The target was a Streptomyces type II toxin-antitoxin system antitoxin of the prevent-host-death family, possibly a single domain of it, and the binder was a nanobody, numbered sequentially along its chain. Nothing was tested in the laboratory: all structures and effects on binding are a model's predictions.

Target: MSTPEPSVERPSVTMDDIKNRWTERVVRPARSGTTQVVTYRGHDACKLMPAEEFEAFRESHPIATTEYKAYDAKRLRAEIVRACEEEGRAALVSAGGRRPVFAFVPLGYPAL

Starting design: QVQLQESGGGLVQAGGSLRLSCAASGNTFNIDWMGWYRQAPGKEREFVASIFSKGGTNYADSVKGRFTISRDNAKNTVYLQMNSLKPEDTAVYYCAVLALYRGRTITVQEYWGQGTQVTVSS

Folding the sequences together gives this model.
Amino acid sequence: MSTPEPSVERPSVTMDDIKNRWTERVVRPARSGTTQVVTYRGHDACKLMPAEEFEAFRESHPIATTEYKAYDAKRLRAEIVRACEEEGRAALVSAGGRRPVFAFVPLGYPAL
Amino acid sequence: QVQLQESGGGLVQAGGSLRLSCAASGNTFNIDWMGWYRQAPGKEREFVASIFSKGGTNYADSVKGRFTISRDNAKNTVYLQMNSLKPEDTAVYYCAVLALYRGRTITVQEYWGQGTQVTVSS
């Protein structure tokens, strides 16, 4: 059985990672300043980016944004990702506290 | 790299209309976001409107209901329909795009046009 070609060229997370490996795969990388591609149904759908970078960019590039707590973001992840892809919306997420930690953003949105 | 050329500016009476166009050329395969900004003399550049390739739009409050952004993806061209123009809309209007490049990571580059003058007389 041949192995697929390695895909370590860029950090990425799956919808399963978002649901089931939240601290390890989503929160810690965001707090370390890492932007990751979200894969959904076999394609790159959107990005998770650190909240500080998102807030800085949206000052000059407004985007419709909905705020979520971690529980709701995990539960509604498919709806959030579809809104990024289809409506150009962002989702700003607070994880384990009051301050946002990261945002879901469209793939082609931020440039830092 | 991407080059942008705005057109459609000019002089118009208050209450009139203009339609701006911005054509992108060069490496345009992955332009997902296109937007318009404006800058009046002595003021900072301000956001006007943006549009994603699948149609999601955003507008500055000062232009909502009067301006409409649209795009033709086949031509890599964005348009700004400006109705009910006011003297305070007088500015140089700039087109901007965010181009998505896929490689070892996803990179987004921002490109700007040189601007087109819009003057609204009272």

The nanobody's Trp33, in CDR1, and framework residues Tyr37 and Phe47 met the target's Ser60 to Pro62. In CDR2, Phe52 lay against target Ile63, Gly88 and Pro106. CDR3 covered target Val37 and the loop from Leu107 to Pro110. Each design was compared with the parent sequence, the best up to that point.

The first design, L100I with E110L in CDR3, ranked far lower. Leu100 had packed against target Leu107, and Glu110 had hydrogen-bonded to target His61. Leucine cannot make that bond, but the model could not place this variant reliably, leaving the cause uncertain.

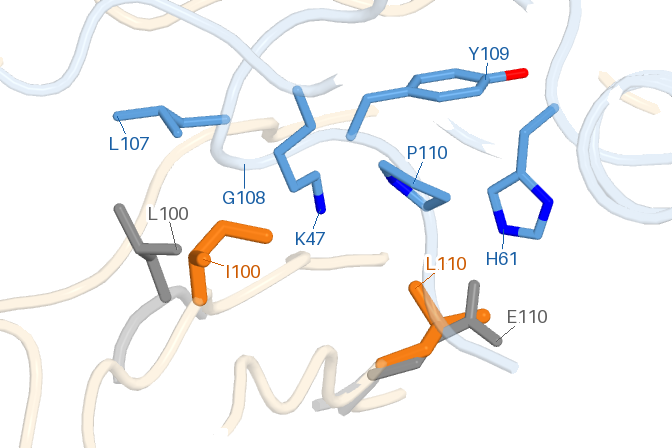
L100I and E110L overlaid on the parent's pose near target His61 and Leu107, with old side chains gray, new ones orange and target residues blue. Dashes in these pictures mark polar contacts in a single prediction; the text follows the consensus of the predictions, so the two can differ.

W33N with L98I was expected to hurt greatly. Trp33 had rested on target His61, which Leu98 of CDR3 only grazed. No dependable pose emerged, perhaps because asparagine offers histidine no aromatic face.

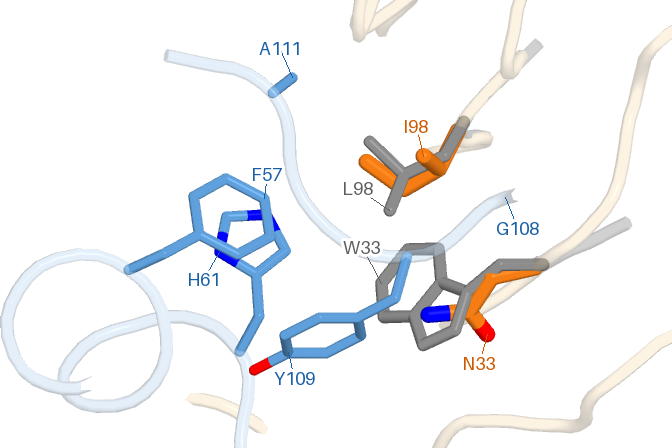
W33N and L98I overlaid on the parent's pose, near target Phe57, His61 and Tyr109.

I106P and V108L in CDR3 made binding much less likely, by the model. Ile106 had contacted target Val37 and Leu107, and Val108 had met target Gly108 and Pro110. The variant's position was unresolved; both edits removed beta-branched side chains that may have kept the loop extended.

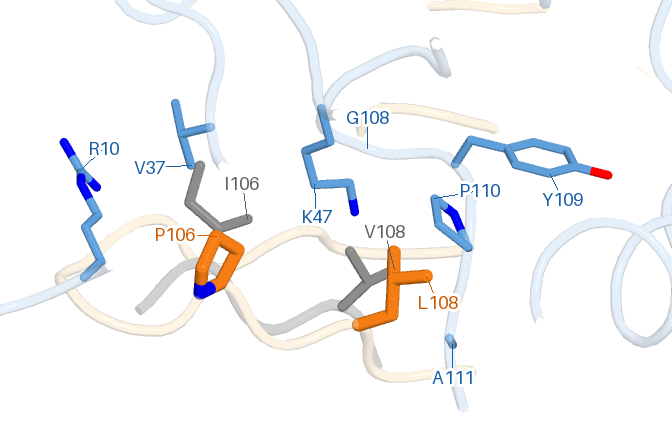
I106P and V108L overlaid on the parent's pose, near target Val37, Lys47 and Pro110.

R102P with R104S, also in CDR3, ranked higher. Arg102 had formed a salt bridge with target Asp44 and Arg104 had leaned on target Glu9, whereas neither replacement held a steady contact. Elsewhere, the binder lost some packing on target Leu107 and Gly108, but its Lys54 gained a salt bridge to target Glu85, and its Ile106 a backbone hydrogen bond to target Lys47. The reshaped loop may have let the nanobody seat better. This design became the parent sequence.

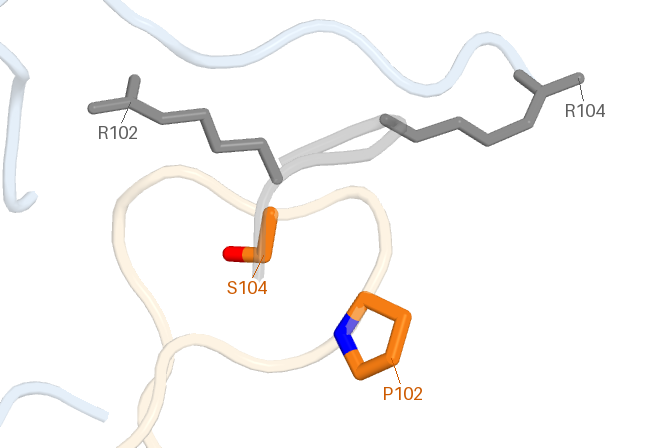
R102P and R104S, with the old binder overlaid on the new pose and no target residue near enough to draw.

Adding W33Y and T105N gave a design superior by the score. Tyr33 kept the packing on target His61. Where Thr105 of CDR3 had only brushed the target, Asn105 hydrogen-bonded to its Asp44 and packed on its Leu107, a plausible benefit of an amide's longer reach. The binder's Phe52 and Leu100 gained contacts along target Leu107 to Tyr109, although Glu110 lost its bond to target His61. Both edits were carried forward into the parent sequence, their separate contributions unknown.

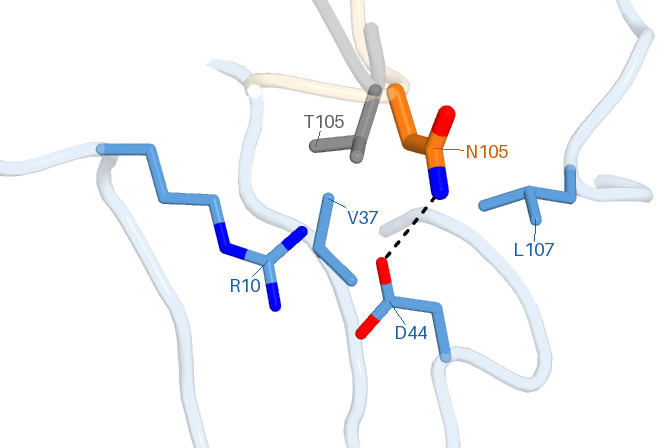
T105N among target Arg10, Val37, Asp44 and Leu107.

G56D with V108L was far inferior by the score, and lacked a trustworthy pose. Gly56 of CDR2 had skimmed target Glu86, Glu87 and Gly88, so aspartate may have been repelled. Leucine may also have fitted target Pro110 less well than Val108 had.

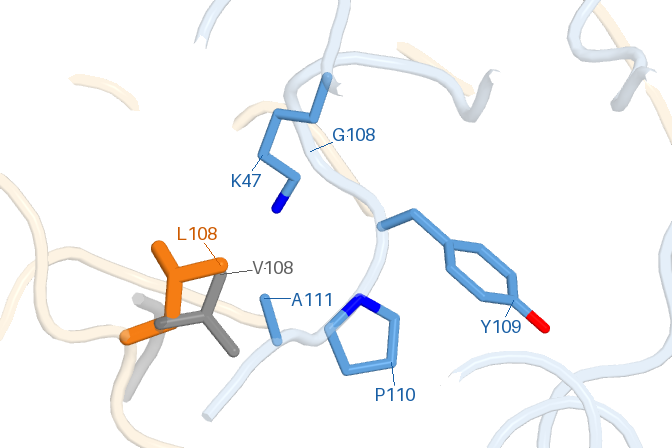
V108L overlaid on the parent's pose, beside target Gly108 to Ala111.

L98V and L100F together ranked much lower. Val98 still met target Pro110, and Phe100 still met target Leu107 and Gly108. However, the binder's Ser104 and Ile106 lost backbone hydrogen bonds to target Arg10 and Lys47, despite a new bond from its Asp32 to target Gly108. Resizing these side chains may have shifted CDR3.

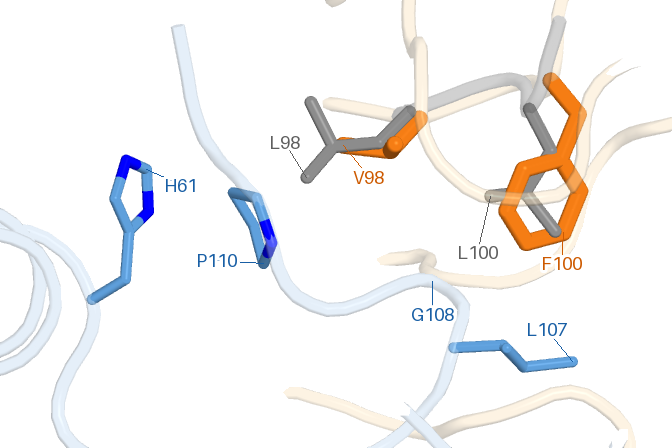
L98V and L100F with target His61, Leu107, Gly108 and Pro110.

The model judged D32T with V108L much less likely to bind. Asp32 of CDR1 had packed on target Gly108, and Val108 on target Pro110. All three designs carrying V108L had now lacked a reliable pose, which cast suspicion on it, though it was never tried alone.

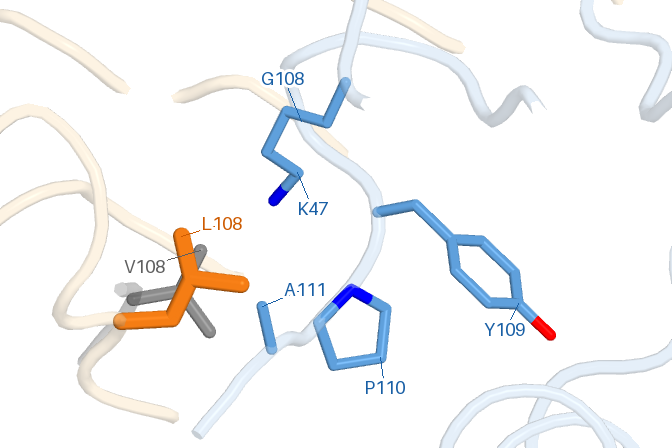
V108L overlaid on the parent's pose, near target Lys47 and Pro110.

G56A with N105G was predicted to hurt badly. Ala56 gained packing on target Glu87, but Gly105 had no side chain to hold target Asp44 or Leu107. The binder's Asn58 also lost its hydrogen bond to the backbone of target Gly88, so either edit could have been responsible.

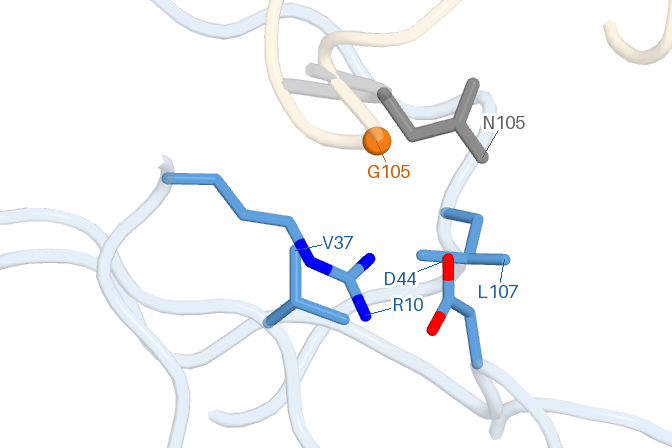
N105G beside target Arg10, Val37, Asp44 and Leu107.

S104K and T107Q in CDR3 ranked far below the parent sequence. There, Ser104 had made a backbone hydrogen bond to target Arg10, and Thr107 had packed on target Leu112. Neither longer replacement kept a stable contact, and the binder's Val108 left target Pro110, suggesting a loosened loop.

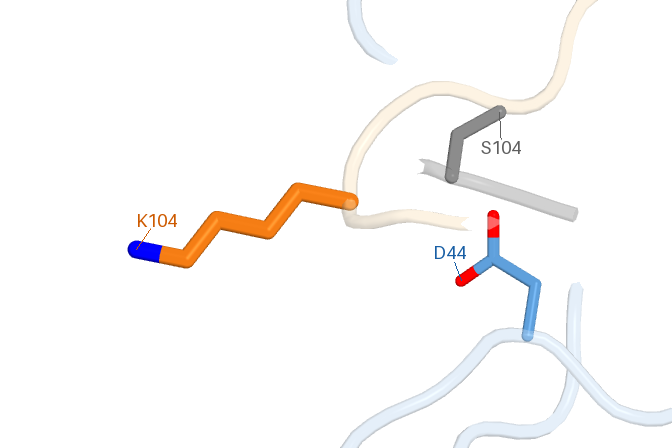
S104K near target Asp44, with the old binder overlaid on the new pose.

Pairing G56A with N105R was greatly inferior by the score. Ala56 again met target Glu87. Arg105 formed a salt bridge with target Asp44 but packed on target Val37 instead of Leu107, while the binder's Phe52 lost target Gly108 and Tyr109. The charge pair apparently did not make up for the lost packing.

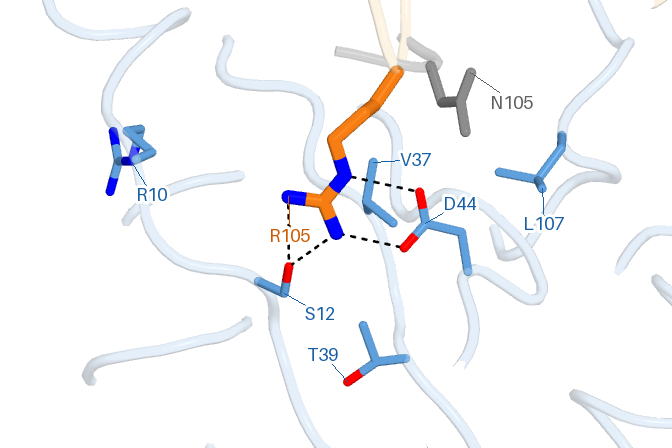
N105R among target Arg10, Val37, Asp44 and Leu107.

F52W with N58D in CDR2 was expected to hurt substantially. Trp52 touched the same target residues as phenylalanine had. Asp58 kept the hydrogen bond to the backbone of target Ala64 but lost that to Gly88, possibly because aspartate lacks asparagine's donor group. The salt bridge from the binder's Lys54 to target Glu85 also disappeared.

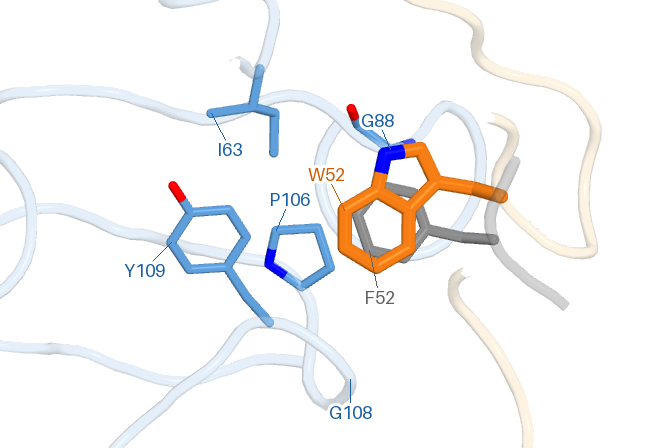
F52W against target Ile63, Gly88, Pro106, Gly108 and Tyr109.

N105T with Q109Y in CDR3 was much less likely to bind, by the model. Thr105 bonded to target Asp44 but no longer packed on target Leu107, and the binder's Ser104 lost its bond to target Arg10. Position 109 had no lasting contact before or after, pointing tentatively to the loss of Asn105.

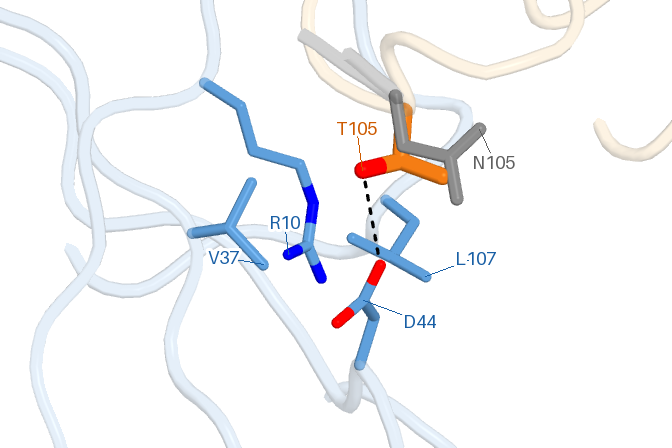
N105T near target Arg10, Val37, Asp44 and Leu107.

D32N and S104P ranked far lower. The binder's Asp32 had touched target Gly108, and Ser104's backbone had bonded to target Arg10. Proline restricts the backbone and may have prevented that bond, but the pose was too uncertain to tell.

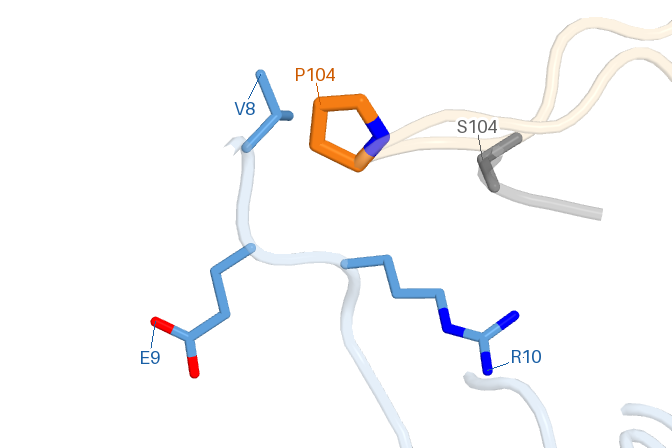
S104P overlaid on the parent's pose, beside target Val8, Glu9 and Arg10.

Y33F with S104D was inferior by the score. Phe33 still packed on target His61, and Asp104 kept the backbone bond to target Arg10. The contacts did not explain the decline.

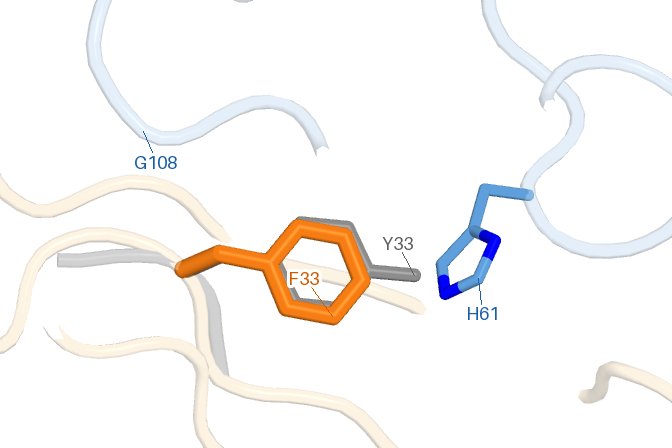
Y33F with target His61 and Gly108.

L100I with T107R ranked about level with the parent sequence and was not kept. Ile100 retained target Leu107 and Gly108, and Arg107 retained target Leu112, though the binder's Ser104 lost its bond to target Arg10. This tolerance of L100I hinted that E110L had caused the first design's drop, albeit in a different parent.

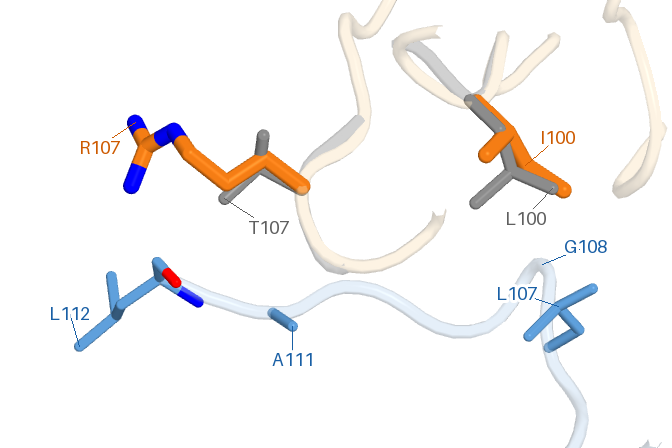
L100I and T107R with target Leu107, Gly108, Ala111 and Leu112.

The best design overall carried W33Y, R102P, R104S and T105N. It ranked far higher than the start, with a confidently predicted interface.

Final design: QVQLQESGGGLVQAGGSLRLSCAASGNTFNIDYMGWYRQAPGKEREFVASIFSKGGTNYADSVKGRFTISRDNAKNTVYLQMNSLKPEDTAVYYCAVLALYPGSNITVQEYWGQGTQVTVSS

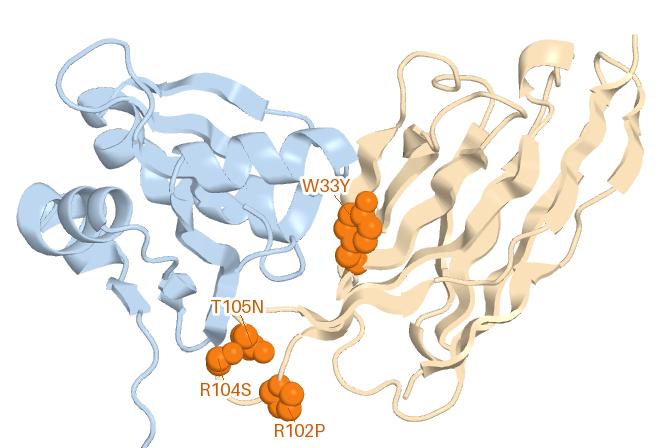
The final complex, with the target pale blue, the binder pale orange and side chains differing from the start as orange spheres.

The predictions favored a binder that covered the target's Pro106 to Leu112 loop with Phe52, Leu98, leucine or isoleucine at 100, and Val108. They favored an aromatic ring at 33, tyrosine in the best design, against target His61, and Asn105 to reach both target Asp44 and Leu107. Polar anchors ran from the binder's Asn58 to the backbone of target Ala64 and Gly88, from Lys54 to target Glu85, and from Ile106's backbone to target Lys47. Proline at 102 and serine at 104 were together preferred to arginines. Since every edit came in a pair, the cautions are provisional: avoid leucine at 108, larger rings at 52 or 100, replacing Gly56 or Asn105, and aspartate at 58.